# Substitutions in a minibinder against IroD

The starting design was a 75-residue minibinder modelled against the trilactone hydrolase IroD from Enterobacteriaceae.

Starting design: MSVRDEIERLGSELLRKIRSSSISDEMREQLVSETETHVEVALAVIKKSDSKDLHQFILDMLKSFIKMAQDYYLN

Target: MLAGQSLGGVTALMAARHAPESFGLVLSHSPSMWWTPDNRNRPDHFSAEERSWVSEHVLSAPSPAVRTHLCVGSLEGSTVPQVKQLHEKLRAAGVESHCSVYTGGHDYAWWRGALIDGLRLLPR

This is the structural model for those sequences.
């Protein structure tokens, strides 16, 4: 299992996209759907209708070898619909995907607990 | 310097800046947690794959995080 949060959640998704045979189980918590390589977006200014570089690049090479768990807080604004859209598109592409929306925001204390548990499953 | 060494160096450097910053204790704790977990994810990836393209992408992601933290939170 590879698990990450925020930009680490993007890193986890992209690692699995690149090497699905090595990273077959991904937990991505509140992934930074606004991120681009040229850092042109700000997290608080990204809308639900904008094209997500992350979503497009994750979906550019979907793999049935990857099981994906997406998690996002209900108070995270445009990240909620962006994560739900990624989830639905992964399923449409034949990728096992699960999506959980918890009551709350960008909660680092909750993420730390979930991330630590997920990282204990990663091989050394 | 290997990619592993560079990830560890960049993570440690950012942690020092966060811990010496004048931001709130809550924000400092949040940035420390995100930095440590991002470094752990990056190291886990390079441990399991020897793809040079993936290693460079992981390093670039960490550098992007560092720039965002400096520009957005540590100003």
């Amino acid at each position: 299992m590879l698990a990450g949060q925020s930009l680490g959640g993007v890193t986890a998704l992209m690692a699995a996209r690149h090497a699905p045979e090595s990273f077959g189980l991904v937990l991505s918590h509140s992934p930074s759907m606004w991120w681009t390589p040229d850092n042109r977006n700000r997290p608080d200014h990204f809308s639900a209708e904008e094209r997500s570089w992350v979503s497009e690049h994750v979906l550019s090479a979907p793999s049935p070898a990857v099981r994906t768990h997406l998690c996002v807080g209900s108070l995270e604004g445009s990240t909620v619909p962006q994560v739900k859209q990624l989830h639905e598109k992964l399923r449409a592409a034949g990728v096992e995907s699960h999506c959980s929306v918890y009551t709350g925001g960008h909660d680092y204390a909750w993420w730390r607990g979930a991330l630590i548990d997920g990282l204990r499953l990663l091989p050394r | 310097m290997s990619v592993r060494d560079e990830i560890e160096r960049l993570g440690s450097e950012l942690l020092r800046k966060i811990r010496s910053s004048s931001i709130s204790d809550e924000m400092r704790e949040q940035l420390v947690s995100e930095t440590e977990t991002h470094v752990e994810v990056a190291l886990a990836v390079i441990k399991k794959s020897d793809s040079k393209d993936l290693h460079q992408f992981i390093l670039d992601m960490l550098k992007s995080f560092i720039k965002m933290a400096q520009d957005y939170y540590l100003n």

The binder met the target mainly through its second and third helices. On helix 2, Glu34 and His38 lay by target Ser6, Leu7 and Thr11, while Val41 and Val45 reached a hydrophobic patch around target Leu2 and Phe23. Helix 3 ran from target Ala15 and His18 past target Trp34 and Trp35. All structures and changes in binding described here were computed, and none was measured.

Below, target residues are marked as such, and all others belong to the binder. The baseline is the best design at each point.

## Phenylalanine in place of Ser49, methionine in place of Phe65

Ser49, in the loop between the two helices, touched target Phe23, and Phe65 on helix 3 rested against target Leu7. The design ranked lower than the start. Both replacements kept those partners, Phe49 added target Ala19, and Phe57 and Met61 gained packing, so the contacts did not explain the drop.

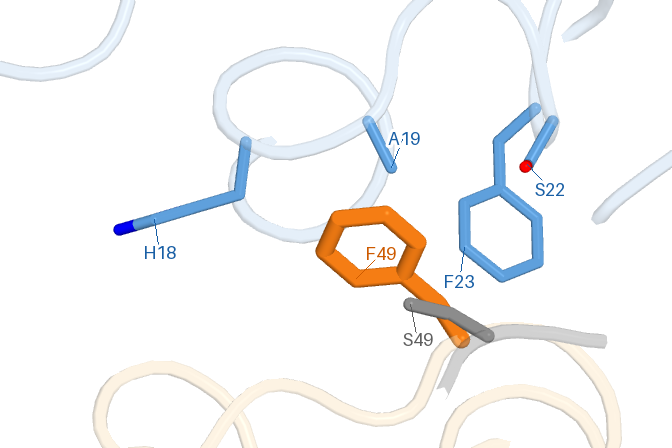
Phenylalanine (orange) in place of Ser49 (gray), with target His18, Ala19, Ser22 and Phe23 (blue). Here and below, any dashes link polar atoms that lie close in one sampled model; the text goes by what most predictions agree on, which may be fewer bonds.

## Tryptophan in place of Gln30, asparagine in place of Met61

Gln30 on helix 2 lay against target Tyr108, and Met61 on helix 3 against target Val10 and Trp35. Together the substitutions were predicted to be harmful. The binder could not be placed reliably, leaving added bulk at 30 and an amide in nonpolar surroundings at 61 as possible causes.

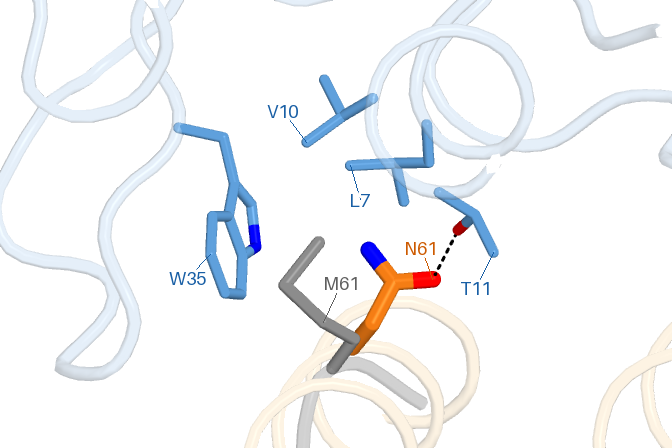
Asparagine in place of Met61, with target Leu7, Val10, Thr11 and Trp35.

## Methionine in place of Gln30, threonine in place of Ser64

Gln30 touched target Tyr108, while Ser64 on helix 3 hydrogen-bonded to target Trp35 and Asn39. This design ranked below the baseline. Met30 met target Trp111, and Thr64 kept both bonds and added target Leu7. However, the binder shifted, and His38 lost its hydrogen bond to target Thr11, Val41 its packing there, and Val45 its contact with target Leu2. Those losses may have outweighed the gains.

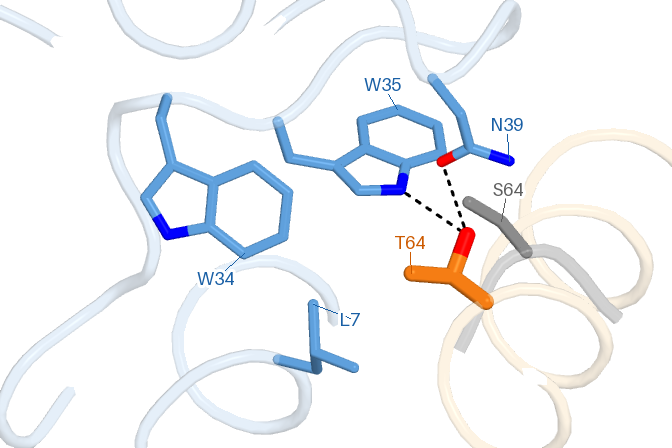
Threonine in place of Ser64, with target Leu7, Trp34, Trp35 and Asn39.

## Aspartate in place of Lys47, glutamine in place of Ser51

Lys47 on helix 2 hydrogen-bonded to the backbone of target Arg124; Ser51 in the loop had no regular partner. The pair was predicted to be harmless, with no gain, and was not kept. Asp47 held no lasting contact, while Gln51 bonded to the backbone of target His18. Perhaps one bond offset the other, or neither mattered much.

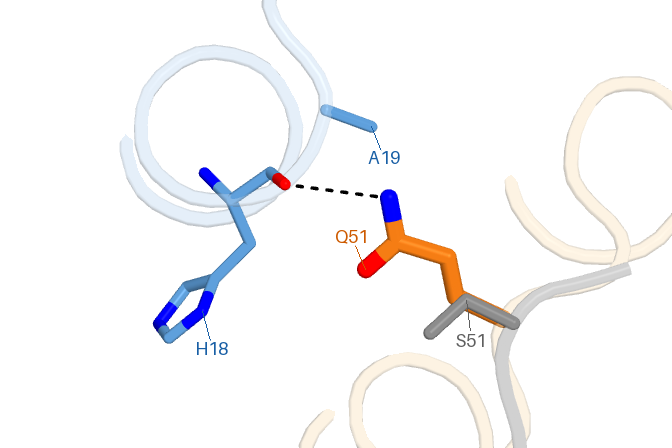
Glutamine in place of Ser51, with target His18 and Ala19.

## Asparagine in place of Gln30, threonine in place of Lys48

Gln30 leaned on target Tyr108, and Lys48, at the end of helix 2, on target Phe23 and Pro123. The ranking hardly moved, and the baseline stood. Asn30 still reached target Tyr108, and Thr48 touched target Ser22 and Phe23, suggesting that shorter polar side chains could do similar work.

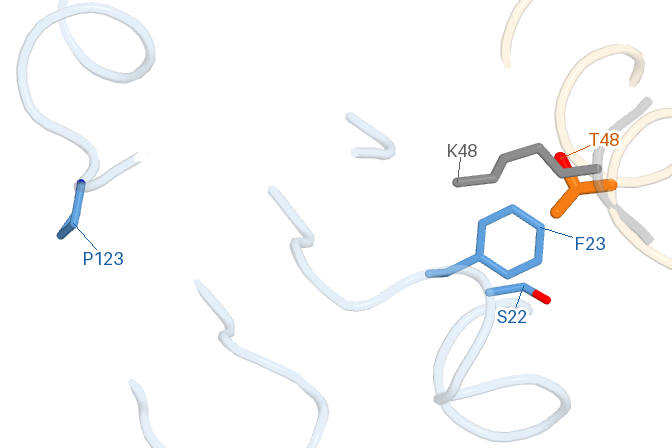
Threonine in place of Lys48, with target Ser22, Phe23 and Pro123.

## Aspartate in place of Glu40, lysine in place of Met61

Glu40 on helix 2 made no consistent contact, whereas Met61 sat against target Val10 and Trp35. The design ranked far lower. No dependable pose emerged. Burying a charge among nonpolar groups was a plausible cause, though aspartate, a poor helix former, may have contributed.

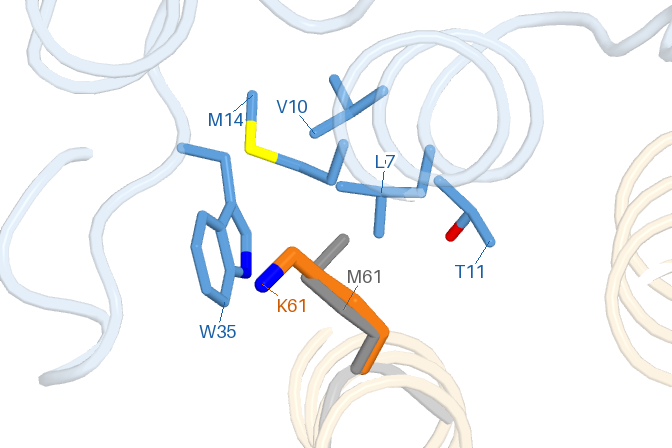
Lysine in place of Met61, with target Leu7, Val10, Thr11, Met14 and Trp35.

## Glycine in place of Glu34, glutamate in place of Ala44

On helix 2, Glu34 hydrogen-bonded to target Ser6 and Tyr108, and Ala44 grazed target Leu2 and Phe23. This combination was predicted to be harmful. Glu44 lay against target Leu2, but Gly34 had no stable partner, and the bond from His38 to target Thr11 disappeared. Glycine removed a polar anchor and may have loosened the helix, although its effect was not isolated.

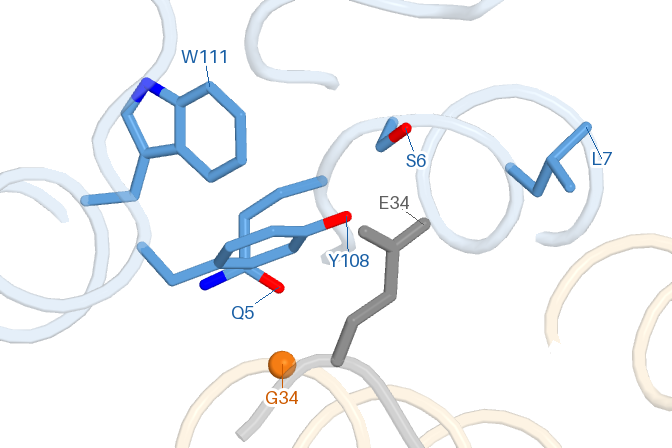
Glycine in place of Glu34, with target Gln5, Ser6, Leu7, Tyr108 and Trp111.

## Serine in place of Thr37, alanine in place of Val45

Thr37 on helix 2 touched target Leu115, and Val45 sat among target Leu2, Ala15 and Phe23. The design ranked higher and became the baseline. Ser37 met target Tyr108, while Ala45 only brushed target Leu2 and Phe23. Val41 gained target Gly8, and Lys48 formed hydrogen bonds with target Met1 and Ser22, though His38 lost its bond to target Thr11. Trimming two beta-branched side chains may have let the helix settle better, but neither substitution could be credited alone.

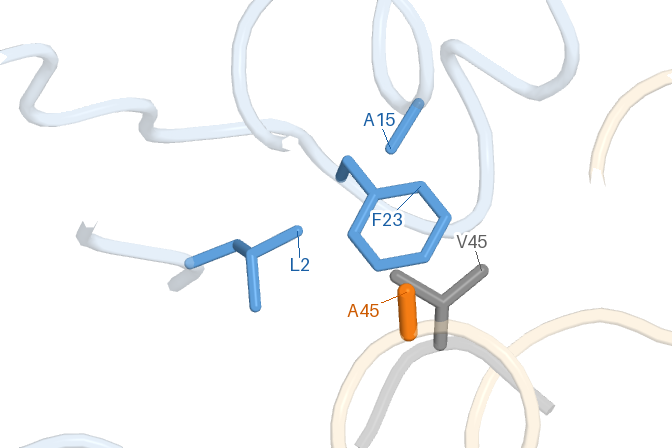
Alanine in place of Val45, with target Leu2, Ala15 and Phe23.

## Tryptophan in place of Lys48

Lys48 now hydrogen-bonded to the backbone of target Met1, bonded through its own backbone to target Ser22, and touched target Phe23. Tryptophan ranked lower. It kept the latter two contacts but lost the bond to target Met1, and Ile58 came away from target Thr11. The bulky ring apparently could not replace a flexible hydrogen-bond donor.

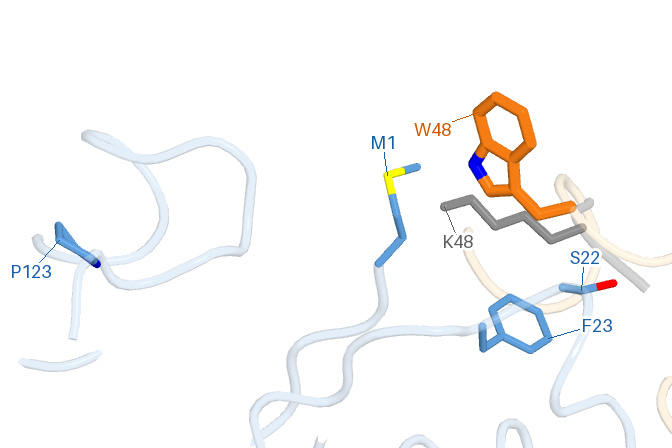
Tryptophan in place of Lys48, with target Met1, Ser22, Phe23 and Pro123.

## Glutamate in place of both Leu54 and Met61

On helix 3, Leu54 covered target Ala15, His18 and Phe23, and Met61 covered target Leu7, Val10 and Trp35. The substitutions were predicted to be very harmful. The binder's position became uncertain, probably because two carboxylates would have to shed water against a largely hydrophobic surface.

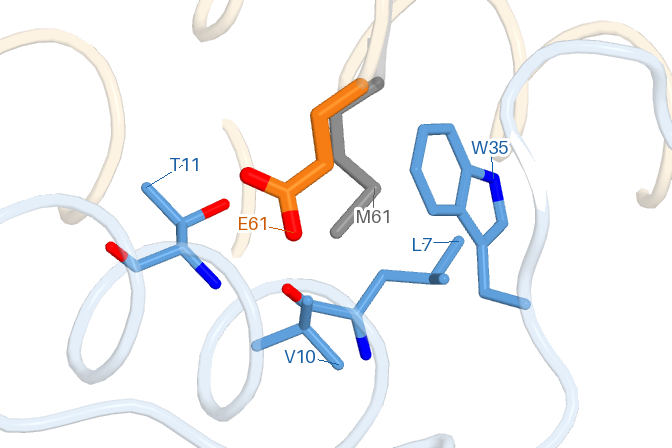
Glutamate in place of Met61, laid onto the earlier design's pose, with target Leu7, Val10, Thr11 and Trp35.

## Methionine in place of Ser37, valine in place of Ala45

Ser37 touched target Tyr108, and Ala45 skimmed target Leu2 and Phe23. The design ranked about level with the baseline and was set aside. In a shifted pose, Met37 met target Arg120 and Val45 met target Phe23. Val41 traded target Leu2 and Gly8 for target Leu119 and Arg120, so new packing may have balanced what was lost.

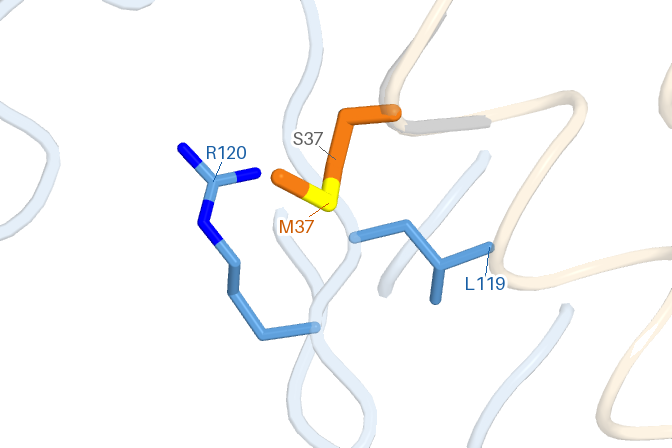
Methionine in place of Ser37, with the old binder laid onto the new pose beside target Leu119 and Arg120.

## Serine in place of Met61

Met61 lay against target Leu7, Val10 and Trp35. Serine was predicted to be harmless but no better, so methionine stayed. Ser61 still touched target Trp35 and hydrogen-bonded to target Thr11, while Gln30, Glu34 and His38 gained contacts. A large hydrophobic residue was thus not essential here, perhaps because a small, neutral hydroxyl could find a partner.

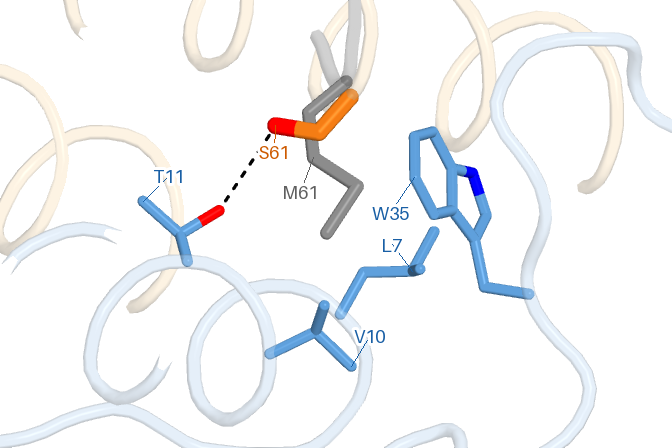
Serine in place of Met61, with target Leu7, Val10, Thr11 and Trp35.

## Leucine in place of Ala45, tyrosine in place of Leu54

Ala45 lightly touched target Leu2 and Phe23, and Leu54 rested on target Ala15, His18 and Phe23. This design ranked far below the baseline. It yielded no trustworthy pose; enlarging two side chains that both faced target Phe23 may have overcrowded the patch.

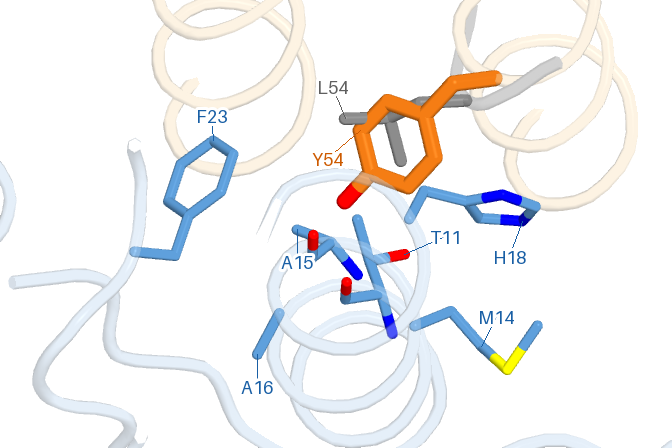
Tyrosine in place of Leu54, laid onto the earlier design's pose, with target Thr11, Met14, Ala15, Ala16, His18 and Phe23.

## Glutamine in place of Lys48

Lys48 held hydrogen bonds to target Met1 and Ser22 and lay against target Phe23. Glutamine was predicted to be helpful and was carried forward. It made the same contacts, so these did not explain the gain. A neutral amide may cost less to withdraw from water than a charged amine.

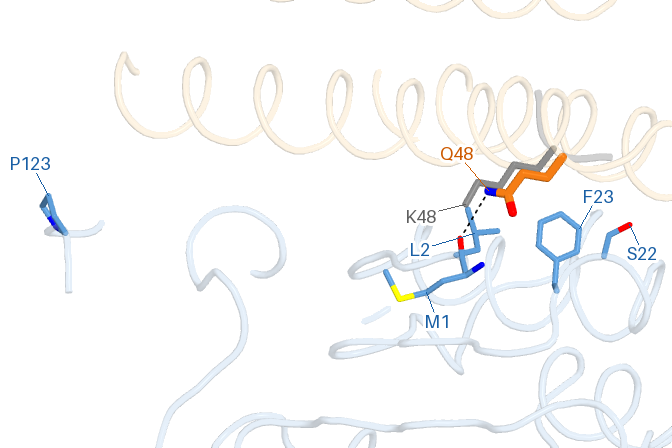
Glutamine in place of Lys48, with target Met1, Leu2, Ser22, Phe23 and Pro123.

## Isoleucine in place of Gln30, tyrosine in place of Ser64

In this baseline Gln30 touched target Trp110, and Ser64 hydrogen-bonded to target Trp35 and Asn39. The pair ranked lower. Ile30 had no persistent contact. Tyr64 spread over target Leu7, Trp34, Trp35 and Asn39 without either hydrogen bond, while Met68 lost target Trp34 and Ile58 lost target Thr11. The ring may have displaced its neighbours, though position 30 could also have mattered.

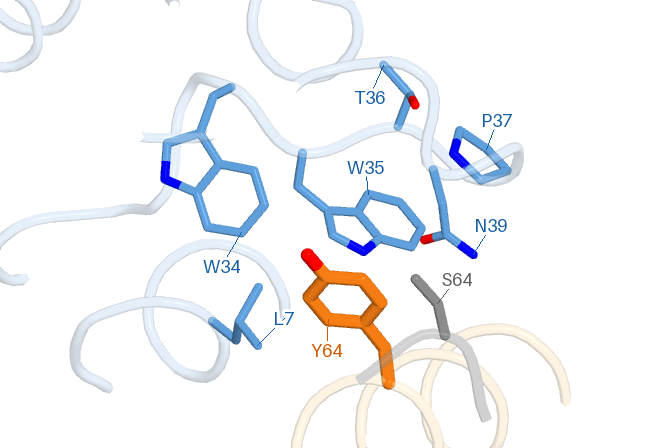
Tyrosine in place of Ser64, with target Leu7, Trp34, Trp35, Thr36, Pro37 and Asn39.

## Glutamate in place of Ala44, leucine in place of Ile58

Ala44 just reached target Leu2, and Ile58 on helix 3 sat against target Thr11. The design ranked far higher and became the baseline. Glu44 rested on target Leu2, while Leu58 only grazed target Thr11. The binder shifted: Gln30 reached target Pro43, and Glu34 touched target Leu7 and bonded to its backbone. Gln48 gave up its bond to target Ser22, and Leu54 and Phe57 lost some packing. The new seating may explain the gain. Glu44 had also appeared in a lower-ranked design with Gly34, so the credit belonged to the pair.

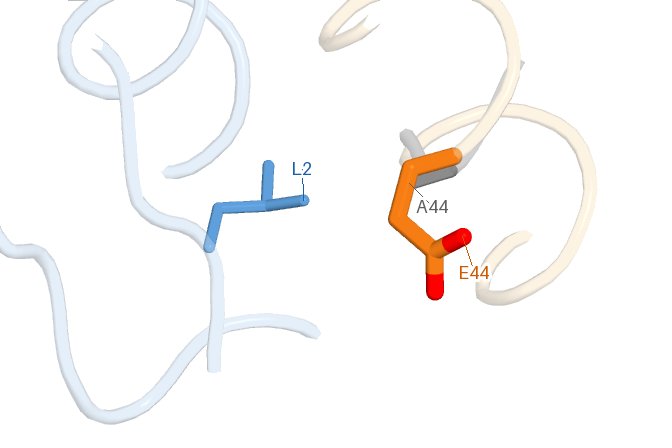
Glutamate in place of Ala44, with target Leu2.

## The final design and what IroD wants from a binder

That design was the best overall and ranked far higher than the start. It carried Ser37, Glu44, Ala45, Gln48 and Leu58, and its interface was predicted with confidence.

Final design: MSVRDEIERLGSELLRKIRSSSISDEMREQLVSETESHVEVALEAIKQSDSKDLHQFLLDMLKSFIKMAQDYYLN

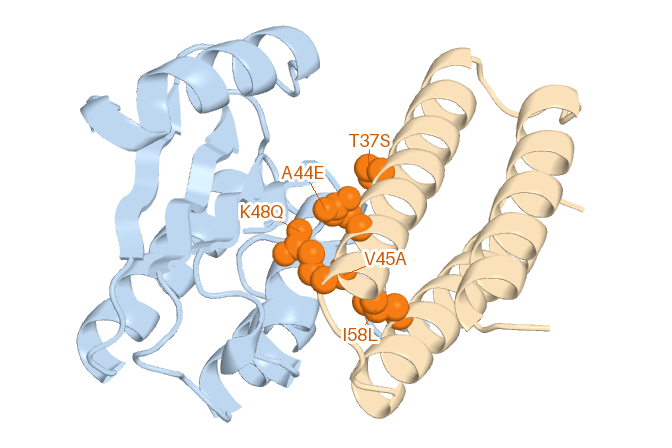
The final complex, with the target pale blue, the binder pale orange and side chains that differ from the start as orange spheres.

The predictions favored a mostly nonpolar centre without excess bulk. Val41, Ala45 and Leu54 covered the patch around target Leu2, Ala15 and Phe23, and Phe57 lay on target Met14. Met61, Phe65 and Met68 covered target Leu7, Val10, Trp34 and Trp35. Small residues at 37 and 45 were favored together, as were glutamate at 44 and leucine at 58. Position 61 accepted methionine or serine.

Around this centre, the predictions favored hydrogen-bonding side chains, often directed at the target's backbone: Glu34 to target Leu7, Ser37 to target Gln5 and Gly8, Gln48 to target Met1, and Ser64 to target Thr36 and Pro37. Ser64 also bonded to target Asn39, and His38 to target Thr11. Glutamine at 48 was the only substitution predicted to be helpful in isolation.

The predictions disfavored tryptophan at 48. On the less direct evidence of paired substitutions, they also argued against charge at 54 or 61, asparagine at 61, joint enlargement of 45 and 54, glycine at 34, and larger residues at 64 alongside hydrophobic ones at 30. Extra packing alone did not ensure a higher rank.